# Side-chain swaps in a nanobody against a MazF family transcriptional regulator

The target, a MazF family transcriptional regulator: MPFVRGQVYFCDLGYGEKPWLVVSNNARNRALGSALVARITTSRKPPLESIVQLQHDDVLAGSVLCDDIETIYADDDLRRAGALTLDTMVKVDRALKVAFRVN

The starting nanobody, numbered sequentially along its chain: QVQLVETGGGLVQAGGSLRLSCATSGFTISGRLSGWYRQAPGKERELVASIFSGSFKSYADSVKGRFTISRDNAKNTISLEMNSLKPDDTAVYYCNIATNFYTGERNWGQGTQVTVSS

Folding the sequences together gives this model.
């Protein structure tokens, strides 16, 4: 199954098993069999524009660290955990632009 | 066929405790993000707590330190221990497996009513 933007995976990328959010576009994910993911954390963080608080209707609580990016591959030991809401992903879009200084 | 049945609700005085239980069938809860949600009259359904594989838990700010989510993979059940209950916790509580991998739809049971009197 190709990775879809907005999906949450649990995976140990060297930090223990953590939730990661797929943020890369769907065509790229299909073509390369991999995805760029942002870390989801339950730790308290300062209010930065690159950090998105999860909303009450998301599948878990915490925040997305849009500057904490890793790559996952289809053959990694991944466990699916659902998807974030479309409203939250709109906020992630904006936070990614801030994190990488893109207009 | 996925079925979710919530039990353990009731009427309790403020400061009291309740333990909710969710029996699941039609799939295993292992390796899936599971959670408890609540909905008060006239309000949107909100996440209360989530659990993944027994090792990762997250809580809404409004319940941190008071509620504890847990799971039993062998019994295929998810539980919510609720302490120091407040009138604002009054709601119908639903368990859910937030695992719609391909359509975005969620299956909700009928829920269990929790009423906290002052």

None of these binders has been made or tested, so all structures and binding effects are predictions.

## The CDRs and the target's strands

Trial 1. What does F52L+F101W do to the starting binder?

Prediction: Binding is much weaker. Originally, F52 in CDR2 rests against target F10, E17 and R79, and F101 in CDR3 against target R80. Leucine gives up a flat ring and tryptophan adds bulk. The variant has no reliable docked structure, and either swap could be responsible.

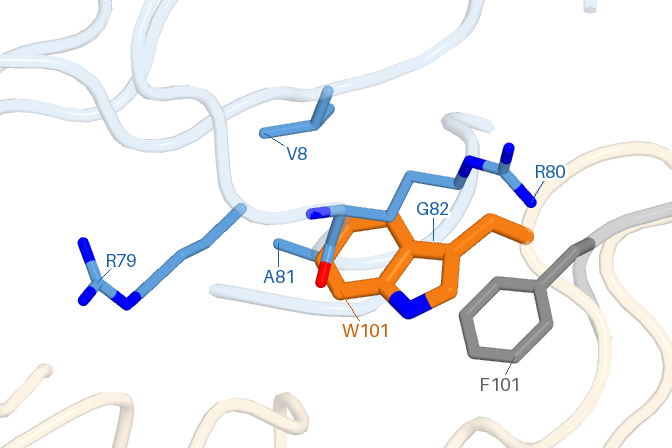
F101W near target R79, R80 and A81, overlaid on the earlier pose, with the old side chain gray, the new one orange and target residues blue. Only one of the repeated predictions is pictured each time, with dashes for its possible hydrogen bonds; the text counts only contacts that most of the models share.

Trial 2. How does G31L+L33Y, in the binder's CDR1, fare?

Prediction: Affinity decreases sharply, and the binder's placement becomes uncertain. G31 only grazes target R79 and R80, while L33 nestles against the nonpolar target residues V59, L60 and A81. Both replacements are larger and may crowd the interface.

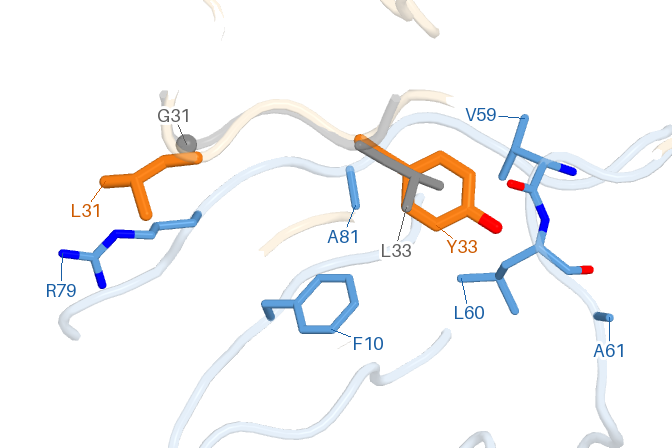
G31L+L33Y near target V59, L60, R79 and A81, overlaid on the earlier pose.

Trial 3. What about L33I+R106I?

Prediction: This is a far poorer binder, with no dependable pose. Isoleucine keeps the size of binder L33 but branches nearer the backbone, which may spoil the fit. In CDR3, R106I removes a positive charge lying loosely beside target D57, D58 and V59.

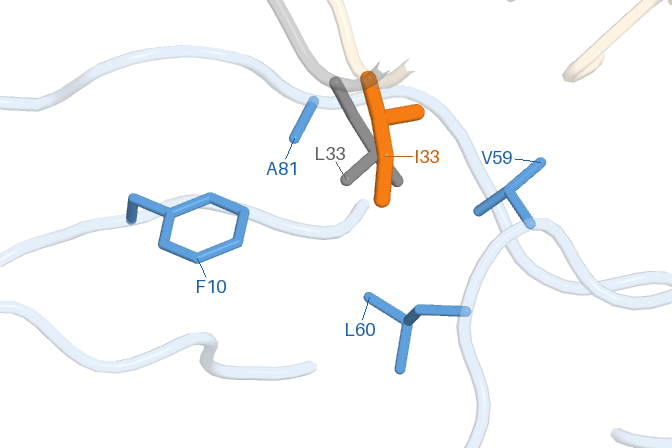
L33I near target F10, V59, L60 and A81.

Trial 4. How does the binder respond to F56E+F101Q?

Prediction: Binding weakens greatly, and no clear pose emerges. Binder F56, in CDR2, covers target F10, P19 and T42, a largely nonpolar patch that probably suits a charged glutamate badly. Glutamine also replaces the ring lying against target R80.

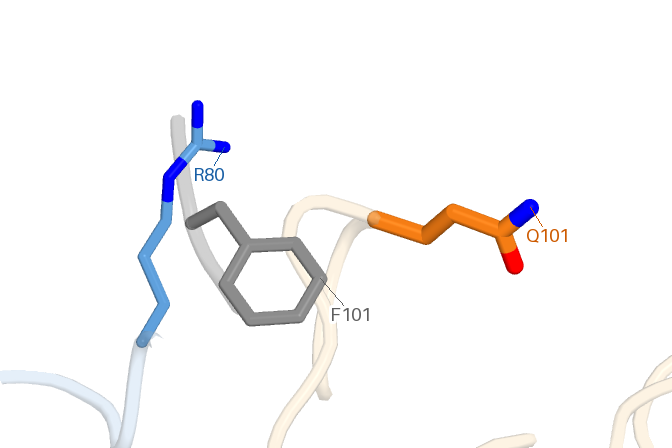
F101Q near target R80, overlaid on the earlier pose.

## Around the target's V59, L60 and A61

Trial 5. What follows from S50F+S58I, in CDR2?

Prediction: Affinity falls steeply, with no trustworthy pose. Binder S50 hydrogen-bonds to the backbone of target V59 and touches target L60; binder S58 bonds to the backbone of target A61. Neither new side chain can make such bonds, and both need more room.

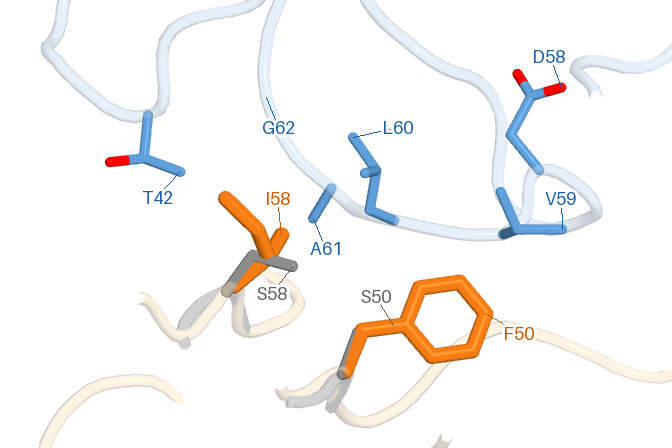
S50F+S58I near target V59, L60 and A61, overlaid on the earlier pose.

Trial 6. How does S58L+Y59E compare with the starting design?

Prediction: It binds far more weakly and cannot be placed with confidence. Binder position 58 again loses its hydroxyl, a plausible cause. The neighboring Y59 only brushes target A61, but its swap to a charged residue could contribute.

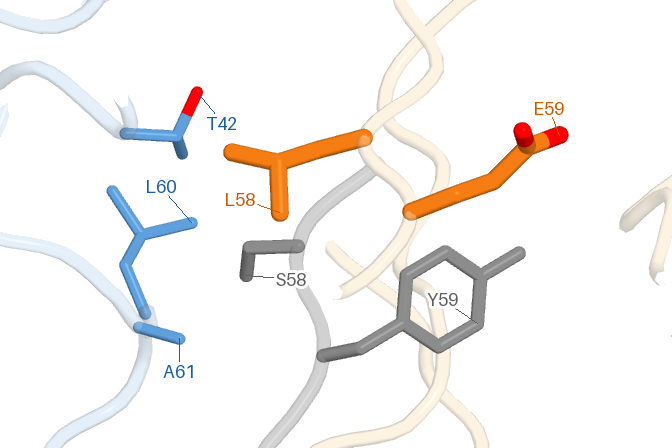
S58L+Y59E near target T42, L60 and A61.

Trial 7. What is the effect of S50F+A98S?

Prediction: The pair greatly diminishes binding and leaves the pose unresolved. Phenylalanine may again be too large beside target V59 and L60. A98S, in CDR3, adds polarity where the binder lightly touches target A81 and G82.

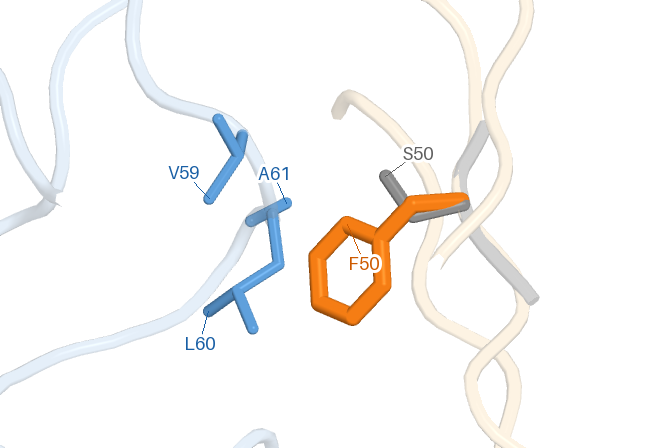
S50F near target V59, L60 and A61, overlaid on the earlier pose.

Trial 8. What happens with S55D+F56Y, in CDR2?

Prediction: Affinity decreases markedly. Binder position 55 makes no lasting target contact before or after. Y56 stays on target F10 and P19 but leaves T42, whose backbone now bonds to binder K64. Binder S50 slips off target L60. The added hydroxyl or the new charge may be unwelcome, though these modest shifts do not explain so large a drop.

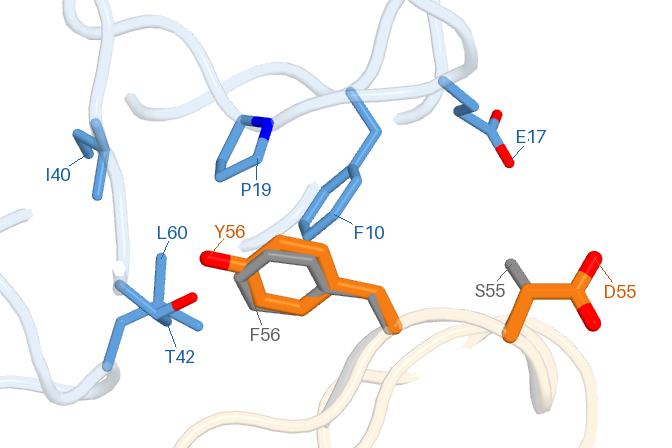
S55D+F56Y near target F10, P19 and T42.

Trial 9. And S50A+F56Y?

Prediction: Here too binding is much weaker, now without a reliable pose. The binder loses the hydroxyl that reaches the backbone of target V59 and gains one at position 56, beside target F10 and P19. Their effects cannot be separated.

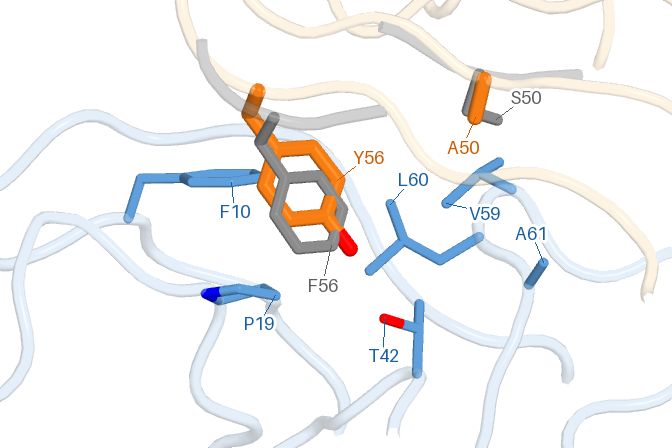
S50A+F56Y near target F10, P19, V59 and L60.

Trial 10. Where does L33G+S55W leave the binder?

Prediction: It is a much poorer binder, of uncertain orientation. Glycine removes the side chain resting on target V59, L60 and A81, probably leaving a gap. Tryptophan enters a binder position that had no steady target contact.

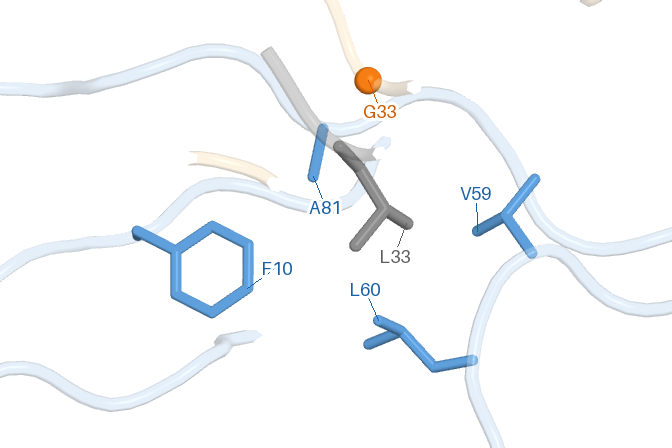
L33G near target V59, L60 and A81.

Trial 11. What does S50G+F56M do?

Prediction: Affinity drops heavily, and docking is inconclusive. Glycine removes the binder's side-chain bond to target V59. Methionine is nonpolar but flexible, and may cover target F10 and P19 less well than a ring.

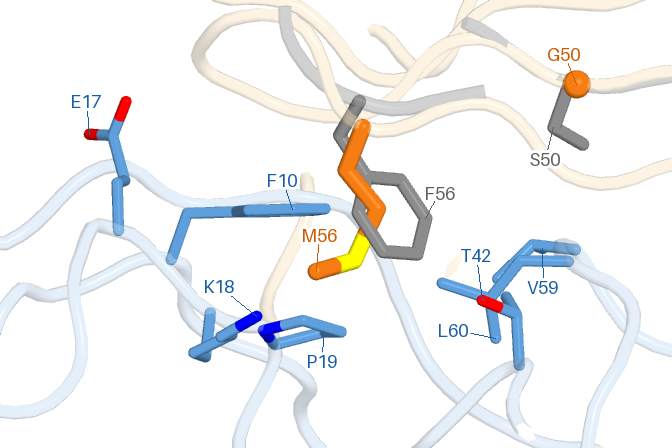
S50G+F56M near target F10, P19, V59 and L60, overlaid on the earlier pose.

Trial 12. How does S34M+A98V fare?

Prediction: Affinity increases. Binder V98 keeps alanine's light contact with target A81 and G82 and also reaches target V59, so it may fill a little nonpolar space. Position 34, in CDR1, has no steady target contact either way, though methionine could act through the binder's fold. Binder S50 loses its hydrogen bond to target V59, suggesting that bond is dispensable. Both swaps are carried forward in the best design so far.

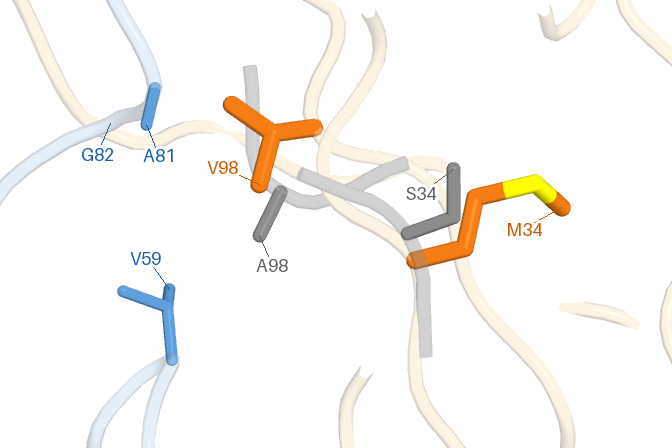
S34M+A98V near target V59, A81 and G82.

## The target's F10 and R80 surfaces

Trial 13. What does R32H+F56W do to the best design so far?

Prediction: Binding is stronger. Binder W56 meets the same target residues that F56 does in that design: F10, P19, T42 and L60. Its broader ring may cover them more fully. Binder V98 settles onto target V59, while binder S50 leaves target L60. Position 32, in CDR1, has no lasting target contact, but its swap may share the credit. Both swaps join the best design so far.

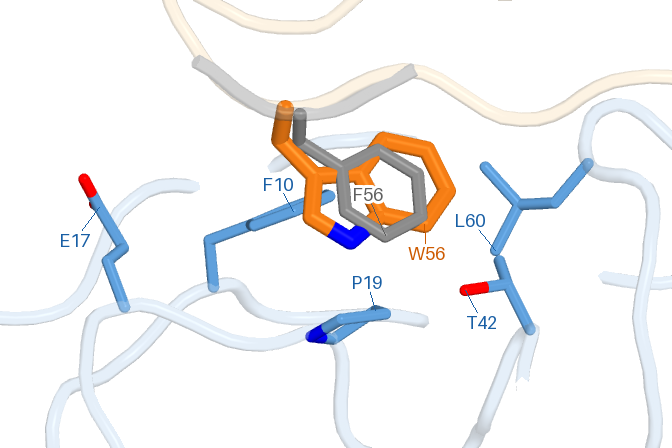
F56W near target F10, P19, T42 and L60.

Trial 14. How does F52Y+Y102L compare with that design?

Prediction: The pair diminishes binding severely. Binder Y52 stays on target F10 and R79 but trades A81 for E17. In CDR3, Y102 had hydrogen-bonded to target R80, whereas leucine lies against target M1. The lost bond or the shifted ring could account for the decline.

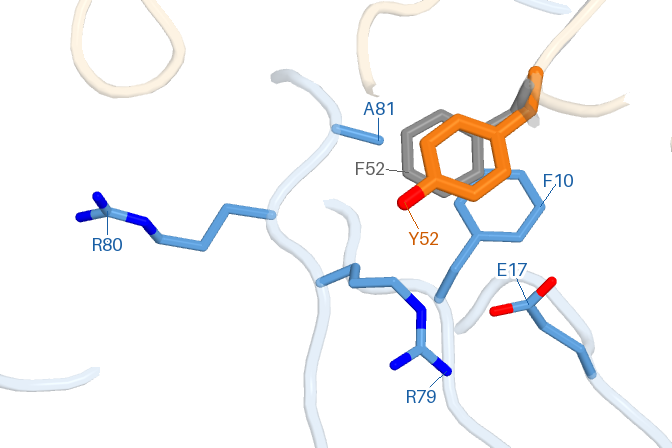
F52Y near target F10, E17, R79 and A81.

Trial 15. What changes with T28S+F101R?

Prediction: Affinity is about the same, and the swaps are not kept. Binder position 28, in CDR1, remains without steady contact. By this stage binder F101 spans target Q7, Y9, R80, A81 and G82. Arginine retains R80 and A81 and makes a backbone-to-backbone bond with G82. Binder Y102 exchanges its bond to target R80 for one to the backbone of target P2 and contact with V4, and binder S50 regains its bond to target V59. Gains and losses may cancel.

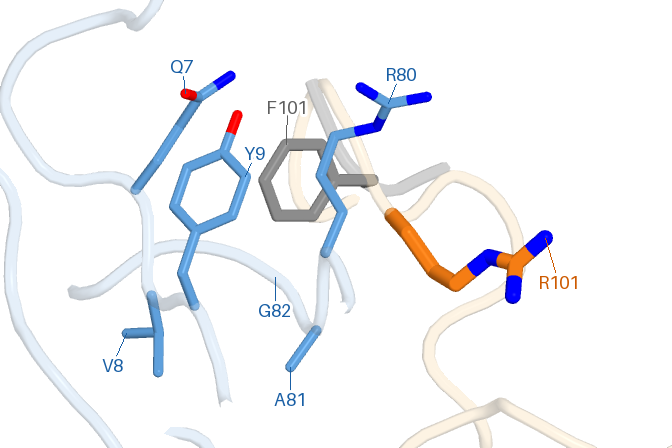
F101R near target Q7, Y9, R80, A81 and G82.

Trial 16. What is the result of F52I+Y102R?

Prediction: Binding is far weaker than in the best design so far. Binder I52 keeps target F10 but loses R79 and A81, perhaps for want of a flat ring. Binder R102 bonds to target R80 through its backbone and brings a like charge nearby. Binder G31 gains a backbone bond to target R79, and binder L33 moves from target V59 to F10. In the framework, Y37 loses its bond to target D58, and E44 loses its packing on target H56 and sits near the similarly charged D57.

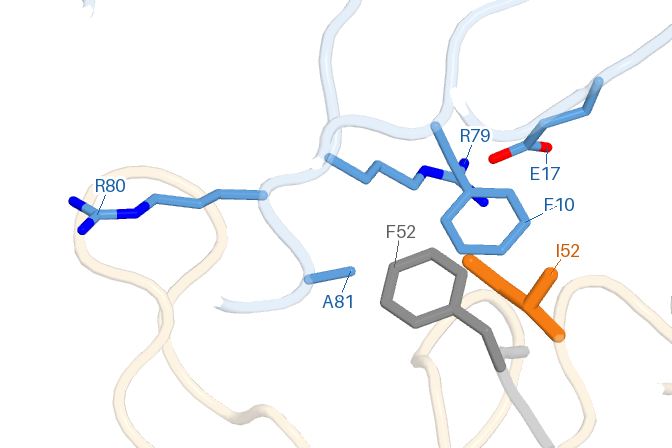
F52I near target F10, R79 and A81.

## The whole interface

The best design overall comes from trial 13. It carries R32H+S34M+F56W+A98V and is a far better predicted binder than the start, with a confidently modelled interface.

Its sequence: QVQLVETGGGLVQAGGSLRLSCATSGFTISGHLMGWYRQAPGKERELVASIFSGSWKSYADSVKGRFTISRDNAKNTISLEMNSLKPDDTAVYYCNIVTNFYTGERNWGQGTQVTVSS

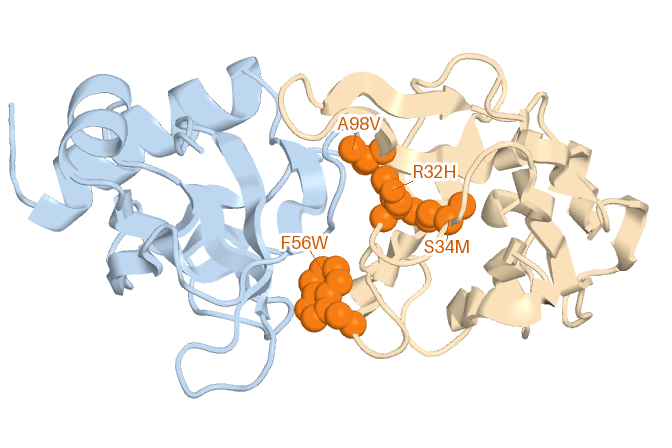
The final complex, with the target pale blue, the binder pale orange and the side chains that differ from the start as orange spheres.

What does this target want? Every trial pairs two swaps, so single-position preferences are inferences. The predictions favor a nonpolar center: binder L33 on target V59, L60 and A81, V98 on target V59, F52 on target F10, R79 and A81, and W56 on target F10, P19, T42 and L60. Binder M34 and H32 accompany the gains without steady contacts.

They also favor hydrogen bonds to exposed target backbone: binder S58 to A61, Y37 to D58, R106 to D57, K64 to T42, and the L47 backbone to H56. Binder E44 also bonds to target H56. At target R80, binder Y102 supplies a bond and F101 a broad contact, although arginine appears tolerable at 101.

On the binder, the predictions argue against reshaping L33 or F52, replacing S50 or Y102, putting bulky nonpolar groups at 58, and using glutamate, methionine or tyrosine at 56.